The binder covered a surface of a DUF1059 domain-containing protein from the TACK group, made of short helical stretches and two loops. Acidic side chains, hydrophobic patches and exposed backbone there faced the binder, a 91-residue miniprotein that used its first two helices for contact.

Target sequence: MTLSINCKDVGDPVCTHTMYGETEEELMENAKKHGIEVHGYTEESFEEEMAKNLENFRKVIKTT

Starting binder: SVKDILQVPFFEGRAKGILENIERAERLRRRGKRSKRRFKRLLRRIKRFVRRLRRKSKFIKRILRRAGDPKKLRKLKRMMREIERRLKALN

This is the structural model for those sequences.
């Protein structure tokens, strides 16, 4: 079952990118790559915020 | 909503990451001619990141005002001012 999250729901209201993964780990890795490339996160800053907000992040993941 | 709860911390993470990229660009500038291409590429990326962050900051300020959180609103404004000041100095 594919997991997804829309970037506009956690990041930039004009960003139309959707992150996908077959596991939560894959989804989070793809979200990290996008955040670094497009939004200016570093690996450290992304991982710090994800760790602090993991429970709430899981609540906005969609199953397709 | 849960989406609103995530907006402020992920904004802060982006701002922190952008500051770290600015620090990297400052180090490249100090290296001089040998790093000129890498410096210019990184500076262009930083400008794009800041442009996106600036647009988002308007929305985040609204969230913080509605939540009645003046300490975080002041912190956000300080972070944005720091980013803009350091970016201007790189040009």
């Amino acid at each position: 079952m594919t997991l997804s999250i829309n970037c506009k729901d956690v990041g930039d209201p004009v960003c139309t990118h959707t992150m996908y993964g077959e596991t939560e780990e894959e989804l989070m890795e793809n979200a990290k790559k996008h955040g670094i490339e497009v939004h200016g996160y570093t690996e450290e800053s992304f991982e710090e915020e994800m760790a602090k907000n993991l429970e709430n992040f899981r609540k906005v993941i969609k199953t397709t | 909503s849960v989406k609103d709860i995530l907006q402020v911390p992920f904004f802060e993470g982006r701002a922190k990451g952008i500051l770290e990229n600015i620090e990297r660009a400052e180090r490249l500038r100090r290296r001089g001619k040998r790093s000129k291409r890498r410096f210019k590429r990184l500076l262009r990326r930083i400008k794009r990141f800041v442009r996106r962050l600036r647009r988002k900051s308007k929305f985040i300020k609204r969230i913080l005002r509605r939540a009645g959180d003046p300490k975080k609103l002041r912190k956000l404004k300080r972070m944005m001012r720091e980013i803009e000041r350091r970016l201007k100095a790189l040009n």

All structures and outcomes here were predicted by models, and none was tested at the bench. Each variant was made from the baseline, the best design up to that point, and mutations were carried forward only where stated. Mutations always refer to the binder.

## Variant 1: Lys3Tyr/Gln7Ile

In the first helix, Lys3 formed a salt bridge with target Asp9, and Gln7 hydrogen-bonded to that residue's backbone. With Lys3Tyr/Gln7Ile, the binder was expected to bind less tightly. Tyr3 rested against target Asp9 and Ile7 against target Gly11, probably a poor exchange for the polar bonds.

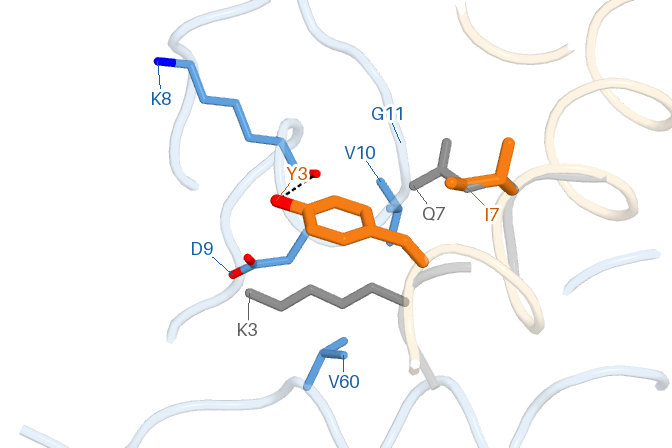
Lys3Tyr/Gln7Ile near target Asp9 and Gly11, with old side chains gray, new ones orange and target residues blue. Each close-up shows one of several predicted models, with close polar atoms joined by dashes; the text follows the consensus of the predictions, so the two can differ.

## Variant 2: Gly17Ala/Arg45Met

Gly17 grazed target Gly40, Tyr41, Thr42 and Ser45, while Arg45, in the second helix, hydrogen-bonded to the backbone of target Ile36 and Glu37. My read on Gly17Ala/Arg45Met was a large predicted loss in affinity. The binder could not be placed reliably, so crowding at position 17 remained only a possible cause.

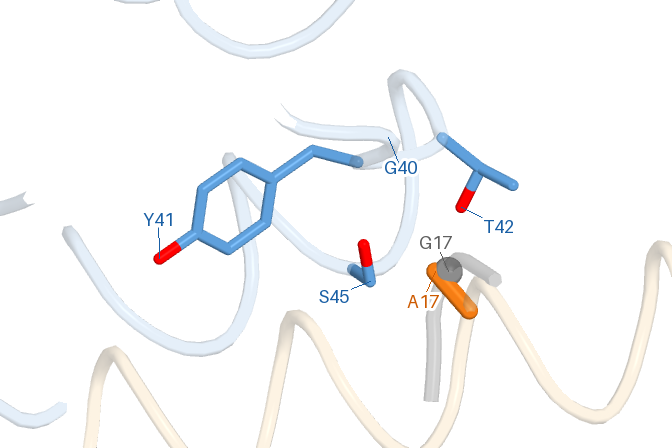
Gly17Ala beside target Gly40, Tyr41, Thr42 and Ser45.

## Variant 3: Gln7Arg/Phe10Trp

Gln7 bonded to the backbone of target Asp9; Phe10, a turn along, lay against target Val10, Glu49 and Phe57. In the baseline, Gln7Arg/Phe10Trp seemed strongly unfavorable to modelled binding. Arg7 lost the bond, and Trp10 met target Tyr41, Phe46, Glu49 and Met50. The larger ring may have fitted poorly despite these contacts.

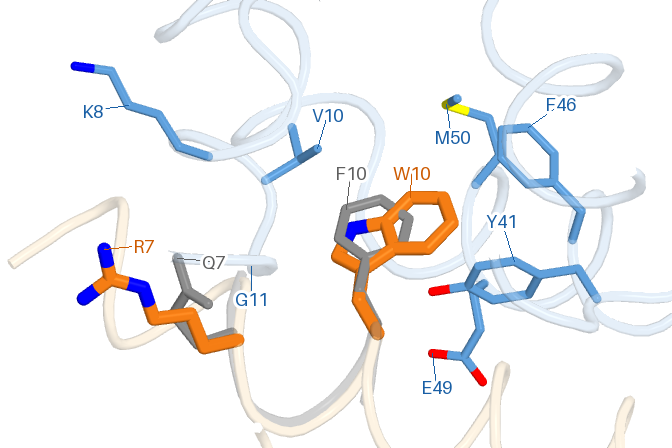
Gln7Arg/Phe10Trp with target Gly11, Tyr41, Phe46 and Met50.

## Variant 4: Phe10Ile/Ile18Lys

Phe10 occupied its largely hydrophobic patch, and Ile18 touched target Gly40, sharing a backbone hydrogen bond with it. Predicted binding, given Phe10Ile/Ile18Lys, dropped steeply. No dependable complex emerged to show whether the missing ring or the new charge was responsible.

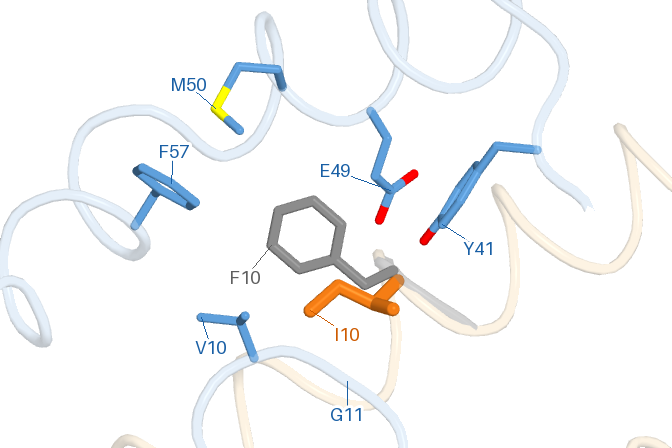
Phe10Ile among target Val10, Tyr41, Glu49 and Phe57.

## Variant 5: Ile5Glu/Glu23Lys

On the first helix, Ile5 only brushed target Asn56, and Glu23 had no lasting partner on the target. With Ile5Glu/Glu23Lys, tighter binding was expected, and this became the baseline. Glu5 hydrogen-bonded to target Asn56, plausibly suiting that amide better than a hydrocarbon had. Lys23 made no stable contact but might have complemented the acidic target from a distance.

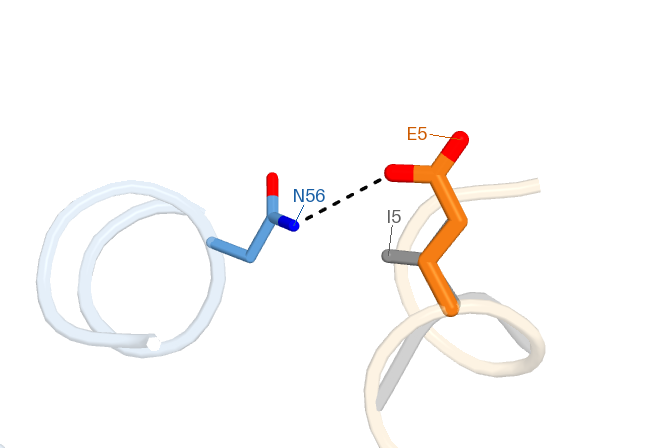
Ile5Glu next to target Asn56.

## Variant 6: Asn21Met/Arg52Asn

Asn21 hydrogen-bonded to the backbone of target Gly40, and Arg52, on the second helix, formed a salt bridge with target Asp12. I read the prediction for Asn21Met/Arg52Asn as a probable large loss in affinity. Met21 touched target Gly40 without bonding, and the short, neutral Asn52 fell out of contact. Either missing polar link could have mattered.

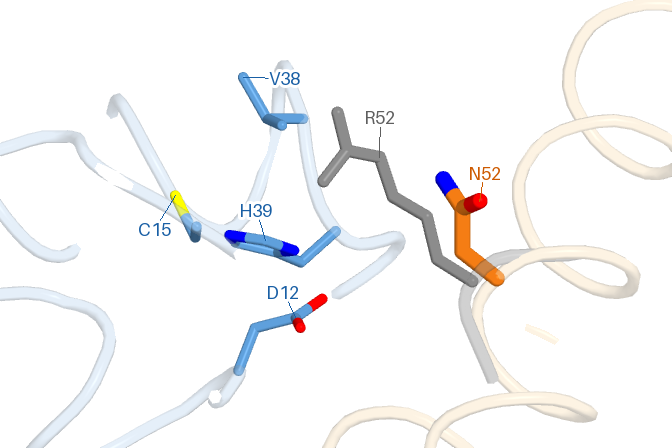
Arg52Asn near target Asp12, Val38 and His39.

## Variant 7: Gly13Arg/Arg45Ile

The backbone of Gly13 hydrogen-bonded to target Ser45, while Arg45 held the backbone of target Ile36 and Glu37. Placed in the baseline, Gly13Arg/Arg45Ile appeared highly unfavorable to computed binding. The model found no trustworthy arrangement, leaving bulk at position 13 and lost bonds at 45 as guesses.

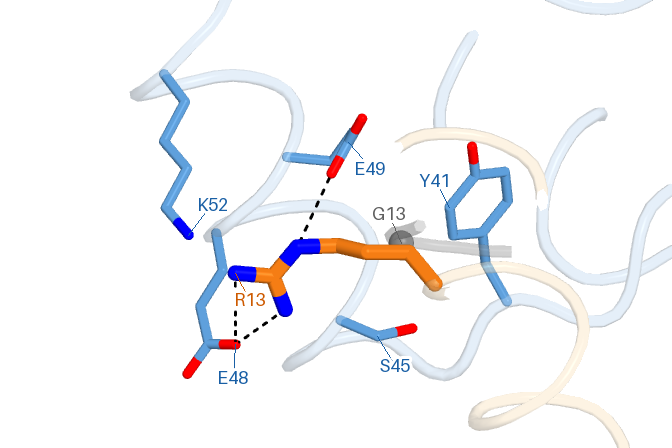
Gly13Arg facing target Tyr41, Ser45 and Glu49.

## Variant 8: Phe49Leu/Arg52Trp

From the second helix, Phe49 covered target Glu37 through Gly40, and Arg52 paired with target Asp12. Given Phe49Leu/Arg52Trp, modelled binding fell sharply. Leu49 reached only target His39 and Gly40, and Trp52 hardly met target Asp12. Reduced coverage and the broken salt bridge were both plausible causes.

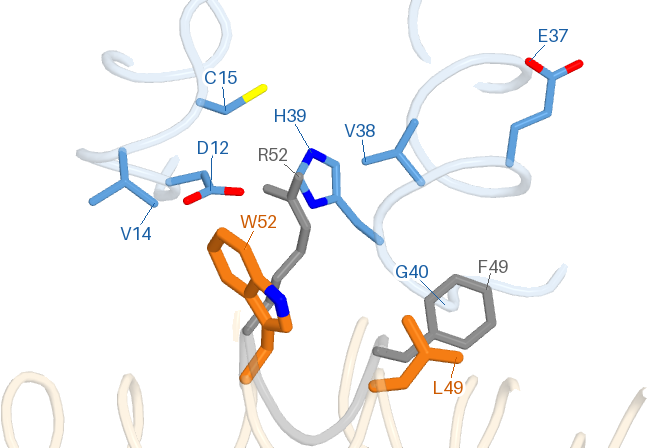
Phe49Leu/Arg52Trp with target Asp12 and Glu37 through Gly40.

## Variant 9: Arg45Met/Phe49Asn

Arg45 and Phe49, a helical turn apart, together engaged target Ile36 through Gly40. With Arg45Met/Phe49Asn, the binder was expected to hold less tightly. Met45 lost contact, Asn49 touched only target Gly40, and binder Asn21 lost its hydrogen bond. This stretch seemed to prefer a long hydrogen-bond donor beside a broad ring.

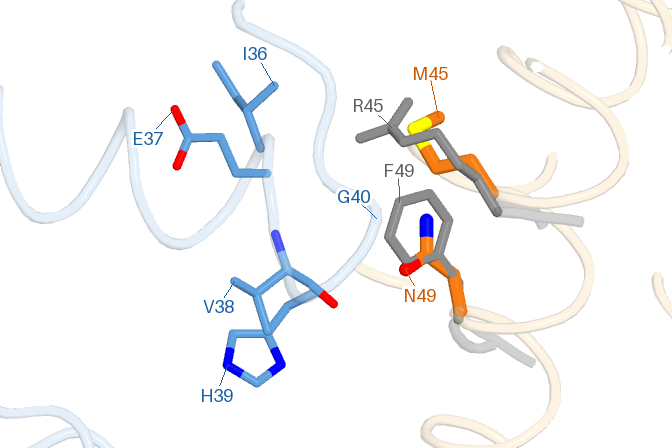
Arg45Met/Phe49Asn along target Ile36 through Gly40.

## Variant 10: Gly13Met/Lys56Ser

Gly13 bonded to target Ser45; Lys56, in the second helix, bonded to the backbone of target Gly11 and touched target Pro13. My reading of Gly13Met/Lys56Ser was a probable loss in computed affinity. Met13 gained packing against target Tyr41 and Phe46, and Ser56 bonded to target Asp12. However, binder Phe10 lost its hold on target Tyr41, suggesting that methionine had intruded on its neighbor.

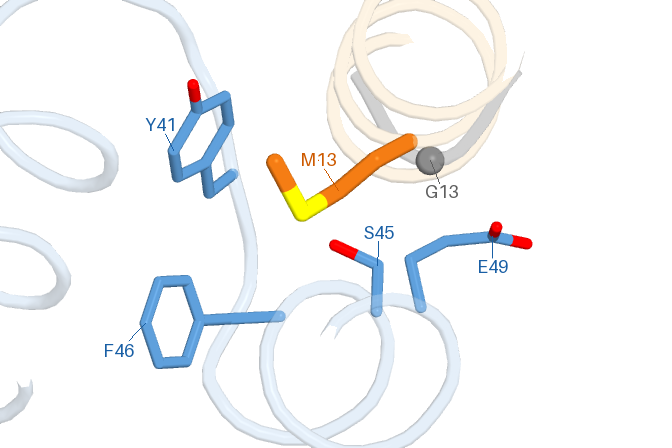
Gly13Met among target Tyr41, Ser45, Phe46 and Glu49.

## Variant 11: Ala15Gln/Lys56Glu

Ala15 had no regular target contact, whereas Lys56 lay against target Gly11 and Pro13. Ala15Gln/Lys56Glu seemed favorable to predicted binding, and both mutations entered the baseline. Gln15 stayed clear of the target, and Glu56 touched target Asp12 and Pro13, bringing like charges together. The mutated residues' contacts did not explain the gain, though new hydrogen bonds from binder Gln7 and Arg14 to target Lys8 and Tyr41, respectively, may have contributed.

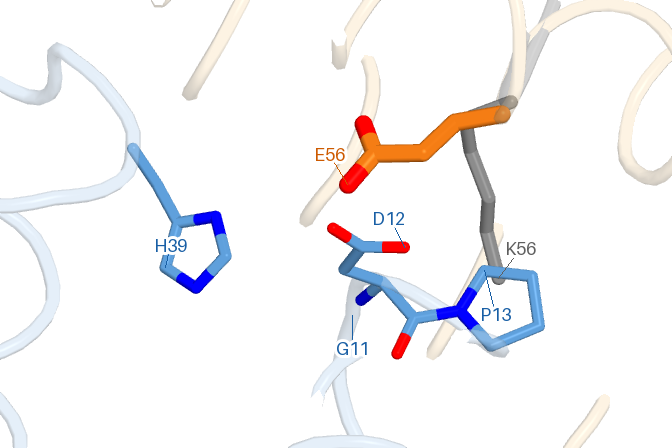
Lys56Glu beside target Gly11, Asp12 and Pro13.

## Variant 12: Phe10His/Phe59Leu

Phe10 now nestled among target Val10, Tyr41, Phe46, Glu49 and Met50, and Phe59, on the second helix, touched target Pro13. Computed binding, given Phe10His/Phe59Leu, dropped greatly. Leu59 kept its contact. His10 hydrogen-bonded to target Val10 and Tyr41 but left Phe46, Glu49 and Met50, so polar bonds apparently could not replace that packing.

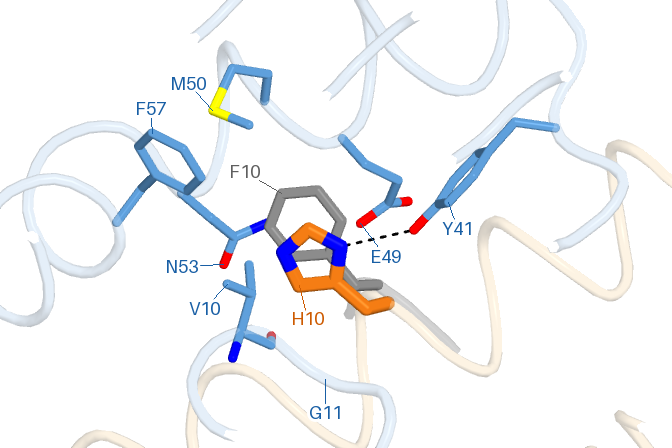
Phe10His with target Val10, Tyr41, Glu49 and Met50.

## Variant 13: Arg14Gln/Glu56Ser

Arg14 touched target Gly11 and His39 and bonded to Tyr41, while Glu56 sat near target Asp12. With Arg14Gln/Glu56Ser, the binder was expected to bind more tightly, and it became the baseline. Gln14 hydrogen-bonded to the backbone of target His39, and Ser56 to target Asp12. Relieving charge repulsion probably helped, but neither mutation was tested alone, and Ser56 had also appeared in the poorer variant 10.

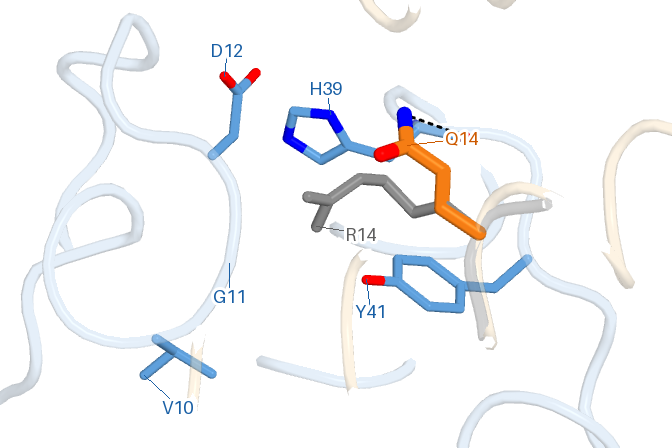
Arg14Gln near target Gly11, His39 and Tyr41.

## Variant 14: Asn21Asp/Phe49Lys

Asn21 bonded to the backbone of target Gly40, at the end of the stretch under binder Phe49. I took Asn21Asp/Phe49Lys as a large loss in predicted affinity. Asp21, lacking a side-chain donor, gave up that bond. Lys49 bonded to the backbone of target Ile36 and His39, but this apparently failed to offset the lost bond and ring packing.

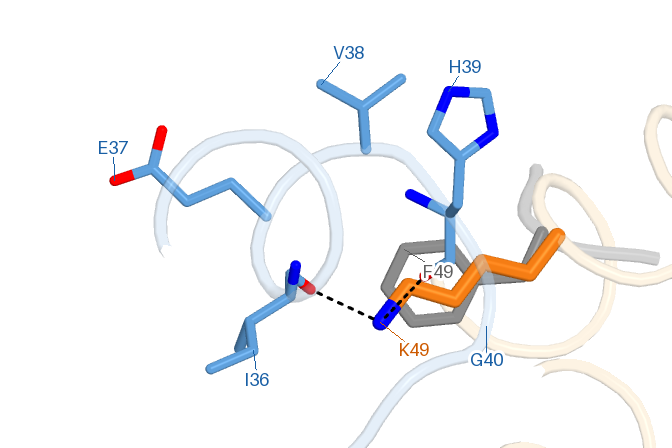
Phe49Lys over target Ile36 through Gly40.

## Variant 15: Val2Gln/Leu6Asn

Near the binder's amino terminus, Val2 touched target Asn56 and Lys59, and Leu6 lay among target Val10, Asn56, Phe57 and Val60. In the baseline, Val2Gln/Leu6Asn looked very unfavorable to modelled binding. Both new amides found hydrogen bonds, but Asn6 no longer reached target Phe57 or Val60. Uncovering that hydrophobic patch was the likeliest cost.

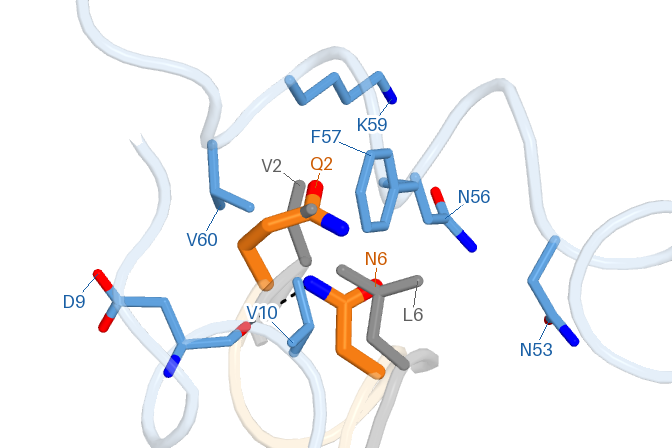
Val2Gln/Leu6Asn with target Val10, Asn56, Phe57 and Val60.

## Variant 16: Glu5Ile/Pro9Ser

Glu5 hydrogen-bonded to target Asn56, and Pro9 rested on target Asn53. Predicted binding, given Glu5Ile/Pro9Ser, stayed about level, and the baseline was unchanged. Ile5 lost its bond, while Ser9 bonded to target Glu49 and Asn53. The effects may have cancelled, or both may have been small.

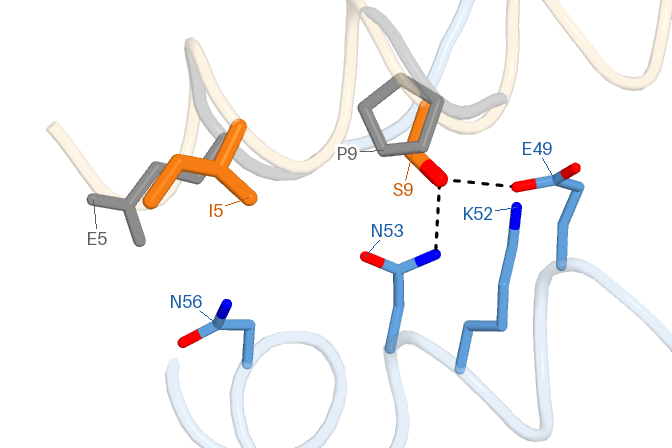
Glu5Ile/Pro9Ser beside target Glu49, Asn53 and Asn56.

## Variant 17: Gln14Gly/Gly17His

Gln14 engaged target His39 and Tyr41, and Gly17 skimmed the loop around target Tyr41. With Gln14Gly/Gly17His, far weaker binding was expected. Gly14 had only a backbone bond to target Tyr41. His17 bonded to target Ser45, while binder Gly13 lost its own bond there. Bulk at 17 may have disturbed the close fit, and glycine at 14 may have loosened the helix.

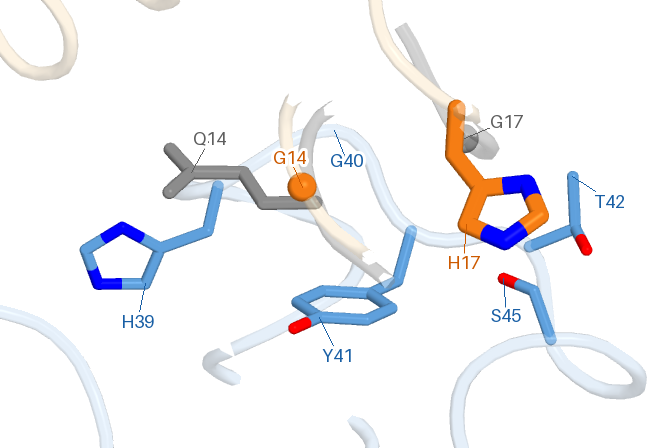
Gln14Gly/Gly17His against target His39, Tyr41 and Ser45.

## Variant 18: Glu20Leu/Asn21Tyr

Farther along the first helix, Glu20 touched target Thr42, and Asn21 bonded to target Gly40. My read on Glu20Leu/Asn21Tyr was a probable loss in modelled affinity. Leu20 kept its contact, and Tyr21 spread over the loop, bonding to the backbone of target Tyr41 instead. The contacts gave no clear explanation, unless the original bond was especially valuable.

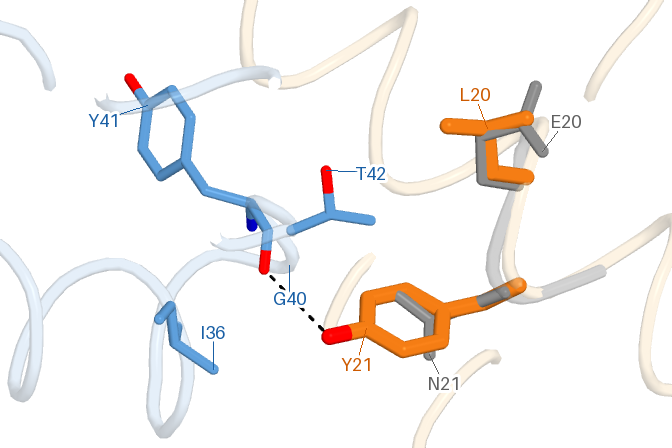
Glu20Leu/Asn21Tyr near target Gly40, Tyr41 and Thr42.

## Variant 19: Lys3Asn/Phe10Asn

Lys3 still paired with target Asp9, and Phe10 filled the patch around target Tyr41, Phe46 and Met50. Lys3Asn/Phe10Asn appeared severely unfavorable to predicted binding. Asn3 disengaged, and Asn10 made only a backbone bond to target Glu49. Losing both a salt bridge and aromatic packing probably accounted for the decline.

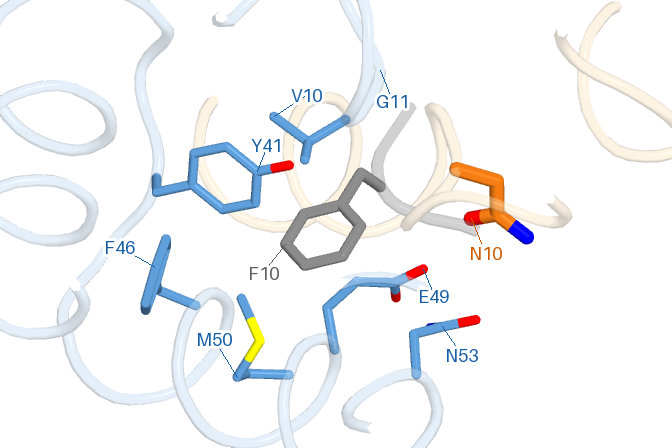
Phe10Asn among target Tyr41, Phe46, Glu49 and Met50.

## The best design and what the target favored

Variant 13 was the best overall and was predicted to bind far better than the starting binder, from which it differed by Ile5Glu/Arg14Gln/Ala15Gln/Glu23Lys/Lys56Ser.

Final binder: SVKDELQVPFFEGQQKGILENIKRAERLRRRGKRSKRRFKRLLRRIKRFVRRLRRSSKFIKRILRRAGDPKKLRKLKRMMREIERRLKALN

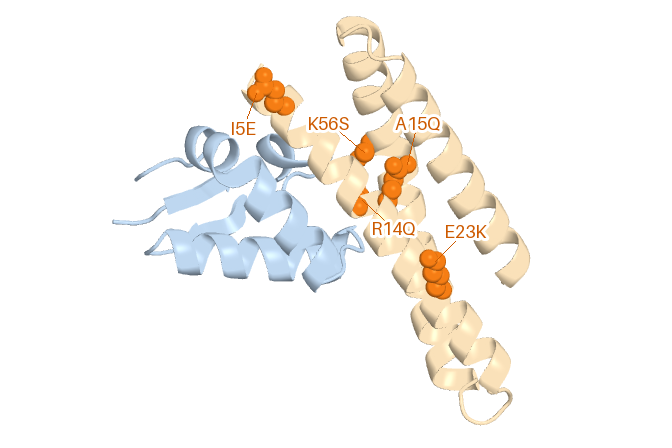
The final complex, with the target pale blue, the binder pale orange and side chains that differ from the start as orange spheres.

Because mutations came in pairs, preferences at single positions remained inferences. The predictions favored three hydrophobic anchors on the binder: Leu6 against target Phe57 and Val60, Phe10 among target Val10, Tyr41, Phe46 and Met50, and Phe49 across target Glu37 through Gly40. They also favored glycine at binder positions 13 and 17, where the first helix passed close to the target.

Around these anchors, the favored binder offered hydrogen-bond donors to the target's backbone through Gln7, Gln14, Asn21 and Arg45. It met target Asp9 and Asp12 with the positive charges of Lys3 and Arg52, and placed a small neutral donor, Ser56, beside the latter aspartate. The predictions argued against breaking those salt bridges, enlarging the glycines, and resizing the anchors or making them polar, even when the replacement brought new hydrogen bonds.